# Shaping a minibinder against a YCII-related protein

The target is a YCII-related domain-containing protein from Gordonia.

Target sequence: MTTRISVGQHEALMLLASEQPDPAIQEQMALVTTYEGPATMARLDVPSSGRVRQKDGPCPSAIAVVDGSGELVGELILWIANGRIETVEQTWYSAESPKALPSRESVATYGDLGFCSR

Starting binder sequence: MKRRRQELLFEFFEYQFEIYTLLFKRRSADDDEREEIDEEVRELLREILKLLEEVGDEGAEEKVDDVLEGFFDGDYEKISEVFNKMAKVFEESN

Co-folded model of the target and the binder:
Amino acid sequence: MTTRISVGQHEALMLLASEQPDPAIQEQMALVTTYEGPATMARLDVPSSGRVRQKDGPCPSAIAVVDGSGELVGELILWIANGRIETVEQTWYSAESPKALPSRESVATYGDLGFCSR
Amino acid sequence: MKRRRQELLFEFFEYQFEIYTLLFKRRSADDDEREEIDEEVRELLREILKLLEEVGDEGAEEKVDDVLEGFFDGDYEKISEVFNKMAKVFEESN
């Protein structure tokens, strides 16, 4: 049911949050310690009652999930609902869905990978 | 070769992201806005089709049709499942 977020996983989530223009997103993510549901649609347990300014729906920036050789293999998308961070979605393309959120060493910004954002 | 497939996967993720944005927006859209959203989604799926066809995916049209069906049904889980199958097409070893 509730899954604890490791230090390395939290660092990956903080990278995702820091990529967003609204600083309230990073502030809320800093308070997250657990999530519910699968690692592919991790519903964050956000204790703060504060509200973000980001419109409900997906946040404007995503970050890459990378494999051991640093190649792009997935993506993390942060979702806003009711004025708060709600869900981290992890995409993948292997036969088995990921069982865990990626740790910091398994994520990167698209700029760091040499991709131009649109 | 590896770089080209990585670039295609990155472009695919950008289109996927835009389609997810439209899916959420569509849930509260009026009829006129919905029509604009549906037209935009078809355009994005045509771009995805080009990416899948570039790498030789023989099932490209079926996957695109499946996403479109899920989109009109508001079925996020179906769309996500098909998108993951699409992403696999860009895997180096396929």

Every structure and every effect on binding described here is computed, and none is measured.

## Helices 1 and 4 against the target

Round 1 changes the binder's Tyr20 to Gln in helix 1 and Ser80 to Arg in helix 4. Neither old residue has known contacts, since the starting design cannot be placed reliably on the target. The predicted verdict is an improved binder, which becomes the parent, the best design so far and the basis for further changes. Gln20 hydrogen-bonds to the target's Glu89, while Arg80 forms a salt bridge with that glutamate, rests on Met41 and hydrogen-bonds to the Thr40 backbone. Giving an acidic group polar partners plausibly anchors the binder, though neither change can take the credit alone.

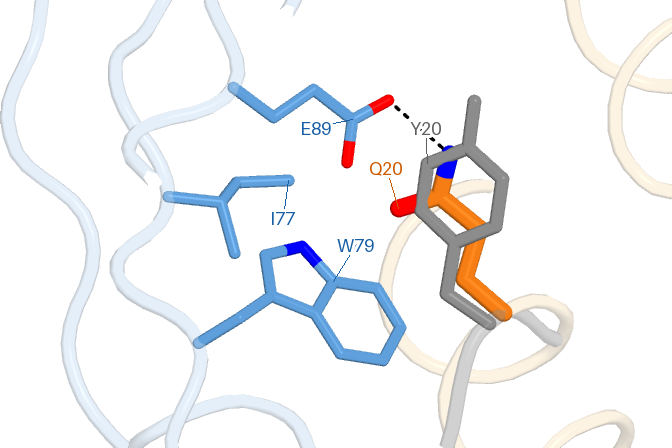
Tyr20 to Gln, with the old side chain gray, the new one orange and the target's Ile77, Trp79 and Glu89 blue. In every panel, a dashed line is a polar contact in that particular model; a bond that most other predictions lack is treated as absent in the text.

Round 2 changes Phe10 to Asn and Tyr76 to His. Phe10, in helix 1, lies against the target's Tyr110 and Phe115; Tyr76, in helix 4, touches its Trp79 and hydrogen-bonds to its Glu89. Once both changes are in the sequence, predicted affinity is far lower, and the parent stays. No dependable binding arrangement remains. Both replacements are smaller and more polar, so lost aromatic packing at either site could be responsible.

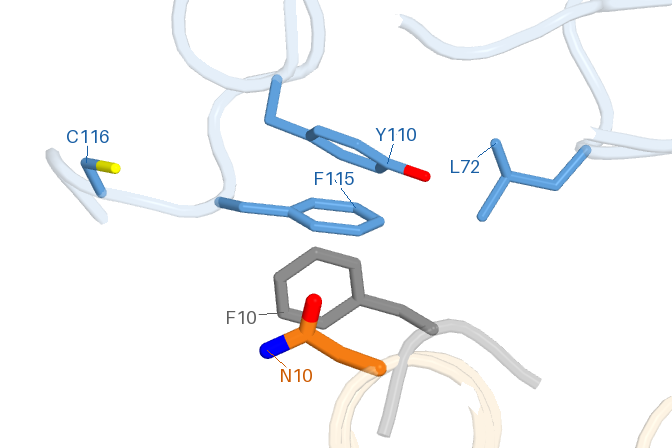
Phe10 to Asn, with the target's Leu72, Tyr110, Phe115 and Cys116.

Round 3 changes Asn84 to Arg, at a helix 4 position touching the target's Trp92. In the modelled complex, the variant binds more favorably than the parent and replaces it. Arg84 meets the same tryptophan. Its long chain and flat, charged tip may cover an indole ring better than a short amide does, although no new partner appears.

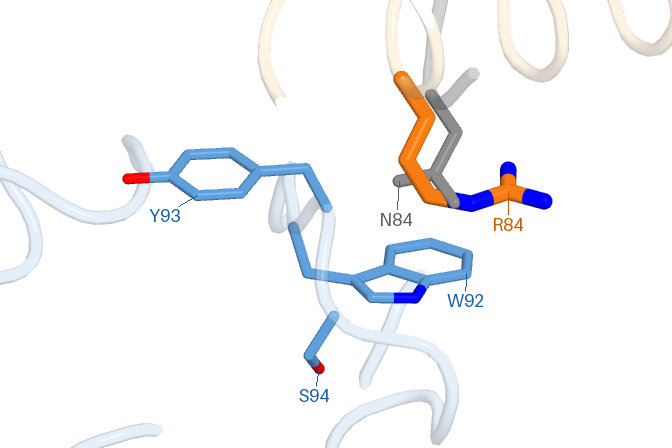
Asn84 to Arg, with the target's Trp92, Tyr93 and Ser94.

Round 4 changes Glu7 to Asp in helix 1 and Glu91 to Leu in helix 4. These glutamates lean on the target's Phe115 and Tyr93, respectively. The variant shows far poorer predicted binding and is dropped. Its position on the target becomes uncertain. Aspartate shortens the reach and leucine removes a charge, but the pair does not reveal which matters.

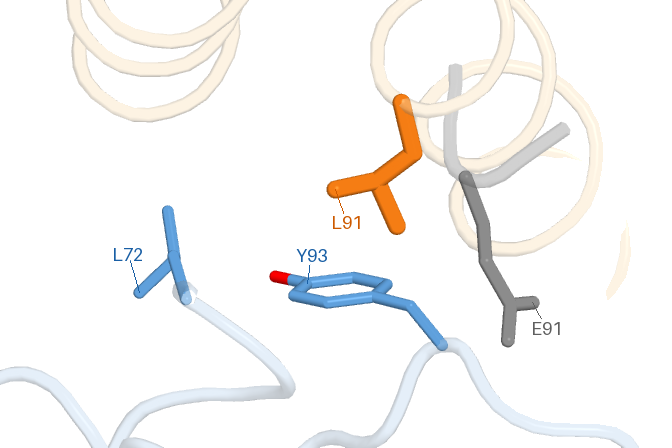
Glu91 to Leu, with the target's Leu72 and Tyr93.

Round 5 changes Gln6 to Tyr and Arg80 to Lys. Gln6, in helix 1, touches the target's Glu71 and Leu72 and hydrogen-bonds to the Leu72 backbone; Arg80 contacts its Met41 and pairs with its Glu89. The computed result is a large loss, so the parent stands. The complex no longer has a well-defined geometry. Tyrosine may be too bulky to reproduce the backbone bond, and lysine keeps the charge without arginine's broad hydrogen-bonding group.

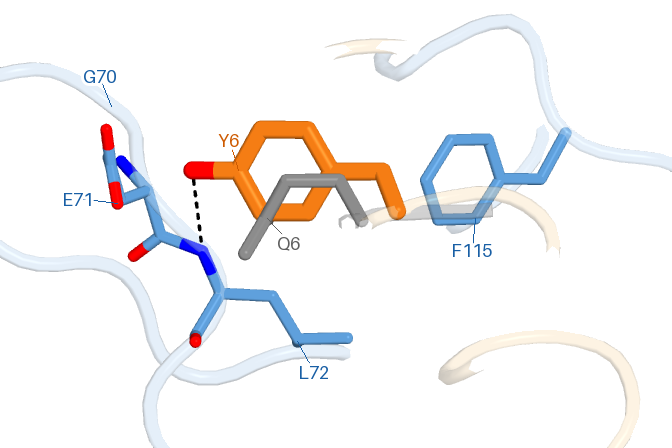
Gln6 to Tyr, with the target's Gly70, Glu71, Leu72 and Phe115.

## Along helix 1, beside the target's loops

Round 6 changes Glu14 to Pro. The glutamate touches the target's Arg118 and hydrogen-bonds to its backbone. As far as predicted binding goes, the change is highly detrimental, and it is discarded. The binder finds no reliable placement. Proline lacks the backbone NH that a helix needs, so it probably distorts helix 1.

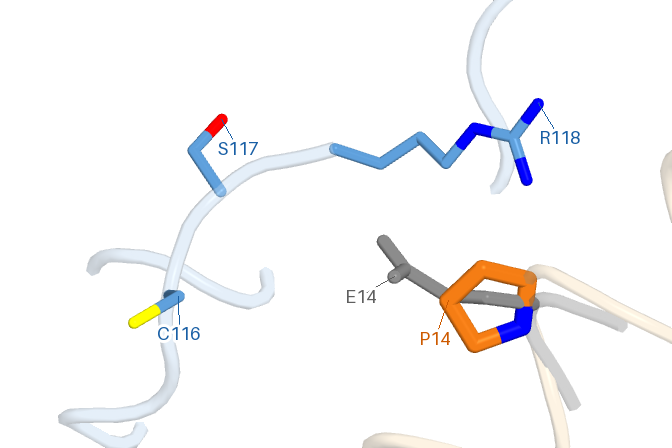
Glu14 to Pro, with the target's Cys116, Ser117 and Arg118.

Round 7 changes Phe24 to Val, further along helix 1, where the ring meets the target's Asp56, Gly57 and Trp79. The prediction is an improved binder, and it becomes the parent. Val24 keeps the contacts with Asp56 and Gly57 but leaves Trp79. The binder's Phe17 now reaches the target's Cys59, and Tyr76 its Met41 and Trp79, while Thr21 loses its Pro58. A smaller side chain seems to let the neighbors settle differently.

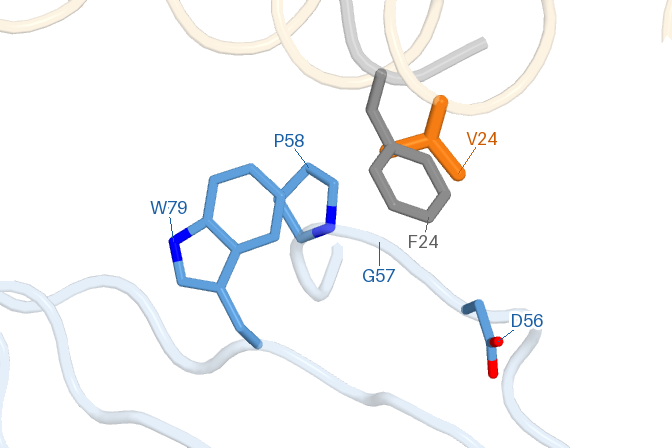
Phe24 to Val, with the target's Asp56, Gly57, Pro58 and Trp79.

Round 8 changes Arg3 to Lys and Leu9 to Met, both in helix 1. Arg3 lies on the target's Phe115, and Leu9 against its Leu72 and Tyr93. With both in place, affinity is expected to be far lower, and the parent is retained. No convincing complex emerges. These chemically conservative changes give up arginine's flat tip and leucine's branching, and either shape may matter.

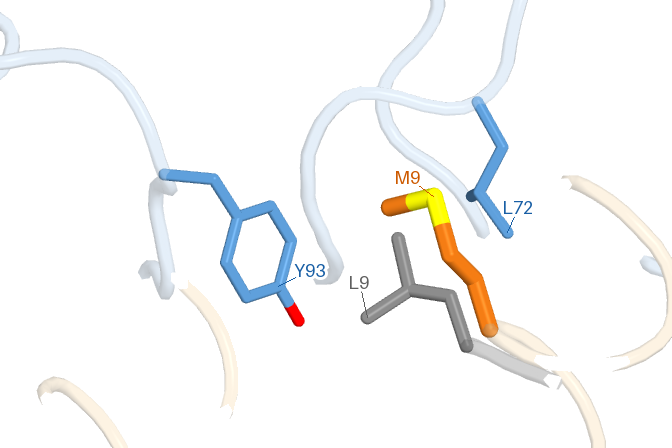
Leu9 to Met, with the target's Leu72 and Tyr93.

Round 9 changes Phe17 to Leu in helix 1 and Lys88 to Arg in helix 4. Phe17 covers the target's Pro58, Cys59 and Pro60, while Lys88 only grazes its Tyr93. In the model, this variant binds more favorably than the parent, and both changes carry forward. Leu17 sits against Pro58 and Ile77, and Arg88 rests on Tyr93 and hydrogen-bonds to its backbone. The binder's Glu14 also gains a hydrogen bond to the target's Ser117, and Tyr15 reaches its Arg118, though Tyr76 loses Met41 and Glu89. A snugger aliphatic fit, the new bonds or both could explain the gain.

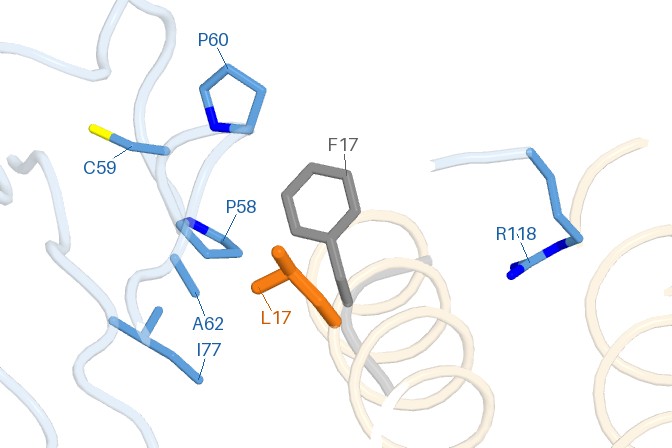
Phe17 to Leu, with the target's Pro58, Cys59, Pro60 and Ile77.

Round 10 changes Glu14 to Gly and Lys50 to Glu. Glu14 holds that hydrogen bond to the target's Ser117, whereas Lys50, in helix 2, has no lasting contact with the target. The variant shows essentially unchanged predicted binding, so the parent stays. Neither new residue steadily touches the target. The binder's Tyr76 regains the target's Met41 and Glu89, while Gln6 loses Phe115 and Tyr15 loses Arg118. The Ser117 bond appears dispensable, unless these shifts compensate for it.

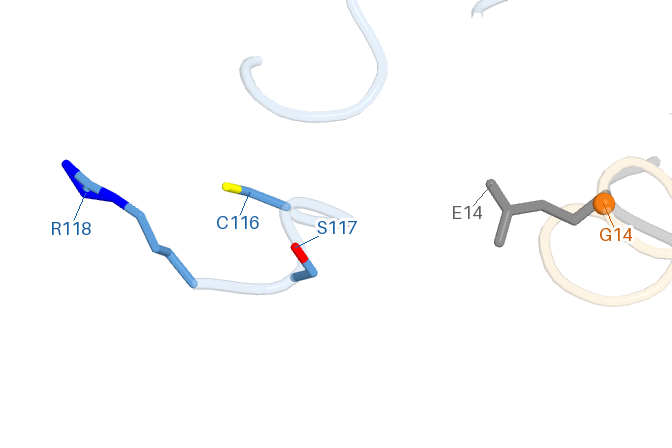
Glu14 to Gly, with the target's Cys116, Ser117 and Arg118.

Round 11 changes Phe10 to Tyr and Arg80 to Tyr. Phe10 nestles among the target's Tyr110, Phe115 and Cys116, and Arg80 has its Met41 contact and Glu89 salt bridge. The computed outcome is a loss, and the pair is set aside. Tyr10 keeps its neighbors and adds a hydrogen bond to the Cys116 backbone, but Tyr80 merely brushes the target's Trp79. The binder's Glu14 also lets go of Ser117, and Tyr76 of Trp79. The missing salt bridge is the likeliest cost, though it is not tested separately.

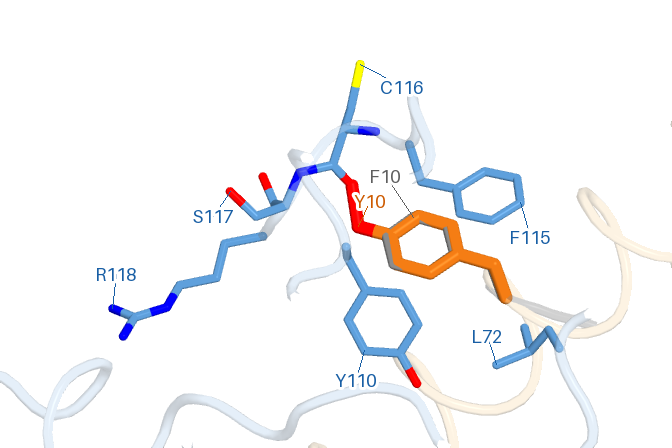
Phe10 to Tyr, with the target's Tyr110, Phe115 and Cys116.

Round 12 changes Glu14 to Gly alone, again removing the side chain bonded to the target's Ser117. For predicted binding the change is about neutral, and the parent keeps Glu14. Gly14 just skims the target's Arg118, which the binder's Phe10 now reaches and Tyr15 leaves. Arg3 loses a hydrogen bond to the target's Leu113 backbone, and Gln6 its contact with Phe115. Since the side chain is expendable, the proline in round 6 probably acts through the backbone.

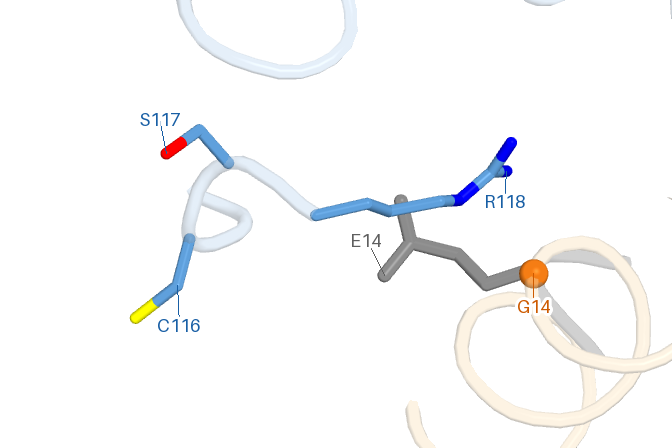
Glu14 to Gly on its own, with the target's Cys116, Ser117 and Arg118.

## Around the target's Tyr93

Round 13 changes Phe13 to Val, in the middle of helix 1. The ring spans the target's Leu72, Gly74, Glu75 and Tyr93. The predicted verdict is a severely impaired binder, so Phe13 stays. The variant cannot be positioned with confidence. Glycine leaves room on a strand's surface that a large ring can fill, and valine is probably too short to do so.

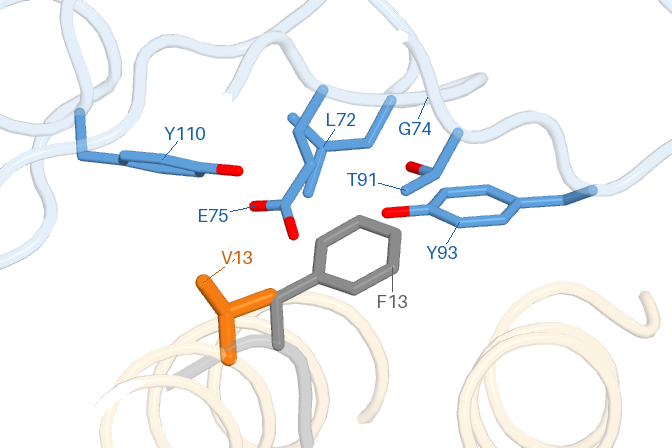
Phe13 to Val, with the target's Leu72, Gly74, Glu75 and Tyr93.

Round 14 changes Leu9 to Arg and Tyr76 to Phe. Leu9 contacts the target's Leu72 and Tyr93, and Tyr76 its Trp79. Once these are made, modelled affinity is lower, and the parent remains. Arg9 keeps both partners and adds hydrogen bonds to them, and Phe76 still meets Trp79. The binder's Phe13 gains the target's Thr91 and Phe90 its Tyr93, while Arg88 slides from Tyr93 to Ala95. The contacts do not clearly explain the loss, though a charge in a nonpolar spot or the missing hydroxyl might.

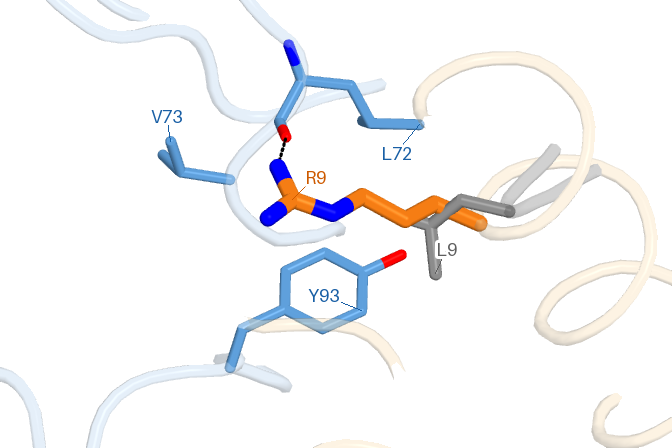
Leu9 to Arg, with the target's Leu72, Val73 and Tyr93.

Round 15 changes Glu91 to Trp, where helix 4 touches the target's Tyr93. In the computed complex, the variant binds far less favorably than the parent and is rejected. Trp91 still touches Tyr93, and the binder's Arg5 even gains a salt bridge to the target's Glu71, so contacts offer no explanation. Taken with the leucine in round 4, the result suggests that this position prefers a polar or acidic residue.

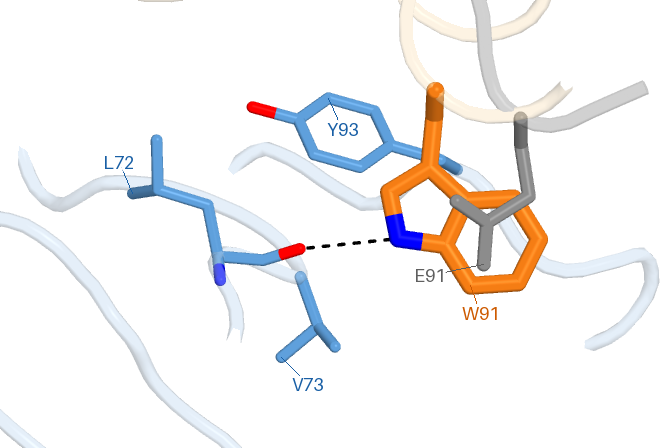
Glu91 to Trp, with the target's Leu72, Val73 and Tyr93.

Round 16 changes Glu7 to Leu and Arg88 to Asp. Glu7 rests on the target's Phe115, and Arg88 lies along its Tyr93, bonded to the backbone. The variant shows poorer predicted binding and is not kept. Leu7 still meets Phe115, though the binder's Gln6 no longer does, and Asp88 makes only glancing contact with the target's Tyr93, Ser94 and Ala95. Short, negative aspartate cannot donate arginine's hydrogen bond, a plausible cause, although Leu7 may contribute.

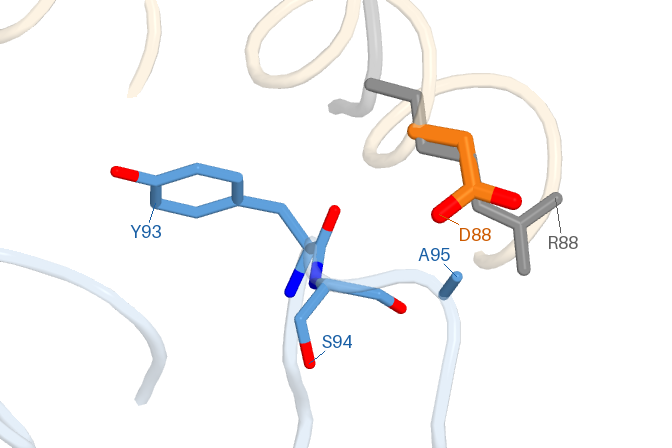
Arg88 to Asp, with the target's Tyr93, Ser94 and Ala95.

## The rest of helix 1

Round 17 changes Gln16 to Thr. The glutamine lightly brushes the target's Glu75 and Thr91. The calculation gives a gain, making this variant the parent. Thr16 has no persistent target contact, so no new interaction explains the result. Removing a long, flexible side chain from the rim may simply relieve crowding.

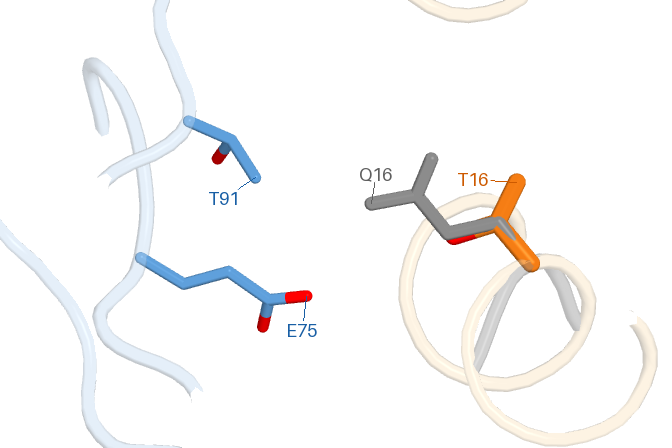
Gln16 to Thr, with the target's Glu75 and Thr91.

Round 18 changes Phe10 to Val and Ala87 to Gln. Phe10 contacts the target's Tyr110, Phe115, Cys116 and Ser117, while Ala87, in helix 4, sits against its Tyr93. As far as predicted binding goes, the pair is highly detrimental, and the parent stands. The binder again lacks a reliable placement. Valine may leave the aromatic site underfilled, echoing the asparagine in round 2, and glutamine may crowd Tyr93.

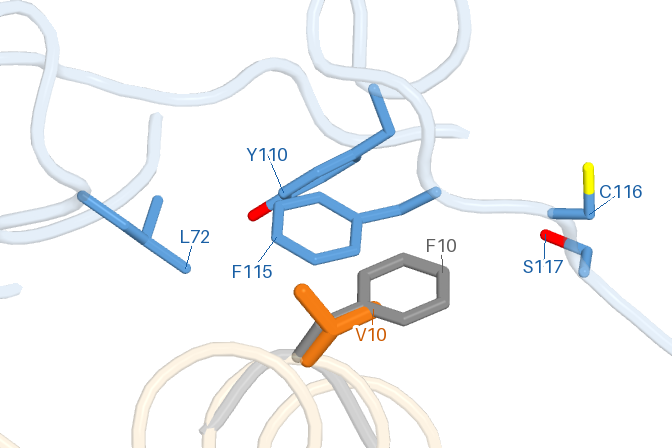
Phe10 to Val, with the variant laid onto the earlier design's pose beside the target's Tyr110, Phe115, Cys116 and Ser117.

Round 19 changes Glu18 to Asp, at a position with no regular target contact. The predicted verdict is a roughly equivalent binder, so the parent keeps Glu18. Asp18 also stays clear of the target, and shortening a free side chain while preserving its charge presumably alters little.

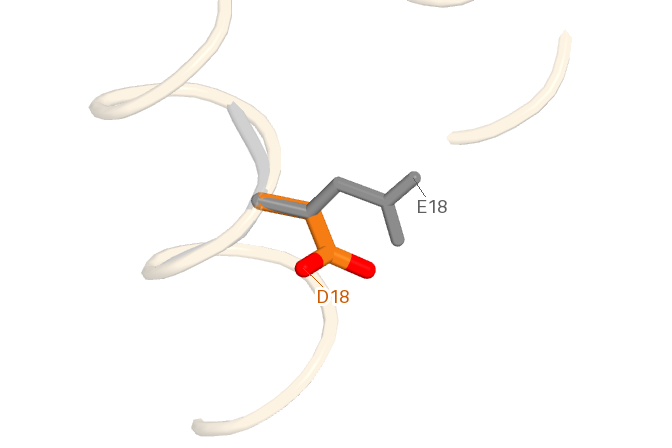
Glu18 to Asp, with no target residue close enough to be drawn.

## What the target asks of a binder

The best design is the one from round 17, carrying Gln16 to Thr, Phe17 to Leu, Tyr20 to Gln, Phe24 to Val, Ser80 to Arg, Asn84 to Arg and Lys88 to Arg. Its modelled interface is confident, and its predicted binding is far better than that of the start.

Final binder sequence: MKRRRQELLFEFFEYTLEIQTLLVKRRSADDDEREEIDEEVRELLREILKLLEEVGDEGAEEKVDDVLEGFFDGDYEKIREVFRKMARVFEESN

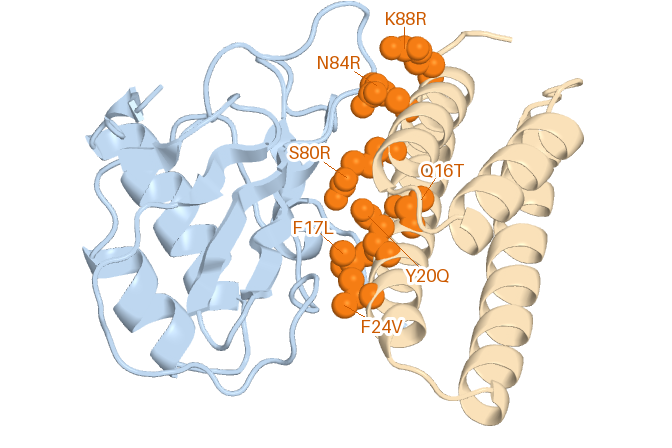
The whole final complex, with the target pale blue, the binder pale orange and side chains that differ from the start as orange spheres.

On helix 1, the predictions favor large aromatic rings in the middle: Phe13 over the target's Gly74, Glu75 and Tyr93 and, on evidence from paired changes, Phe10 against its Tyr110 and Phe115. Further along, they favor the smaller Leu17 and Val24 beside the target's Gly57 and Pro58, with Thr16 at the rim and Gln20 near its Trp79. The binder's Arg3, Gln6, Glu7 and Leu9, which meet the target's Leu72 or Phe115, seem worth keeping, though none is tested alone.

On helix 4, the predictions favor arginines: Arg80 paired with the target's Glu89, Arg84 on its Trp92, and Arg88 bonded to its Tyr93 backbone. Only Arg84 is supported by a single change. The best design also keeps Tyr76 on the target's Trp79, with small Ala87 and acidic Glu91 beside its Tyr93.

The predictions disfavor proline within helix 1, shrinking the central rings, a bulky hydrophobe at position 91, and variants that give up the interface arginines, even for lysine. They tolerate glycine at 14, aspartate at 18 and, apparently, a charge reversal at 50.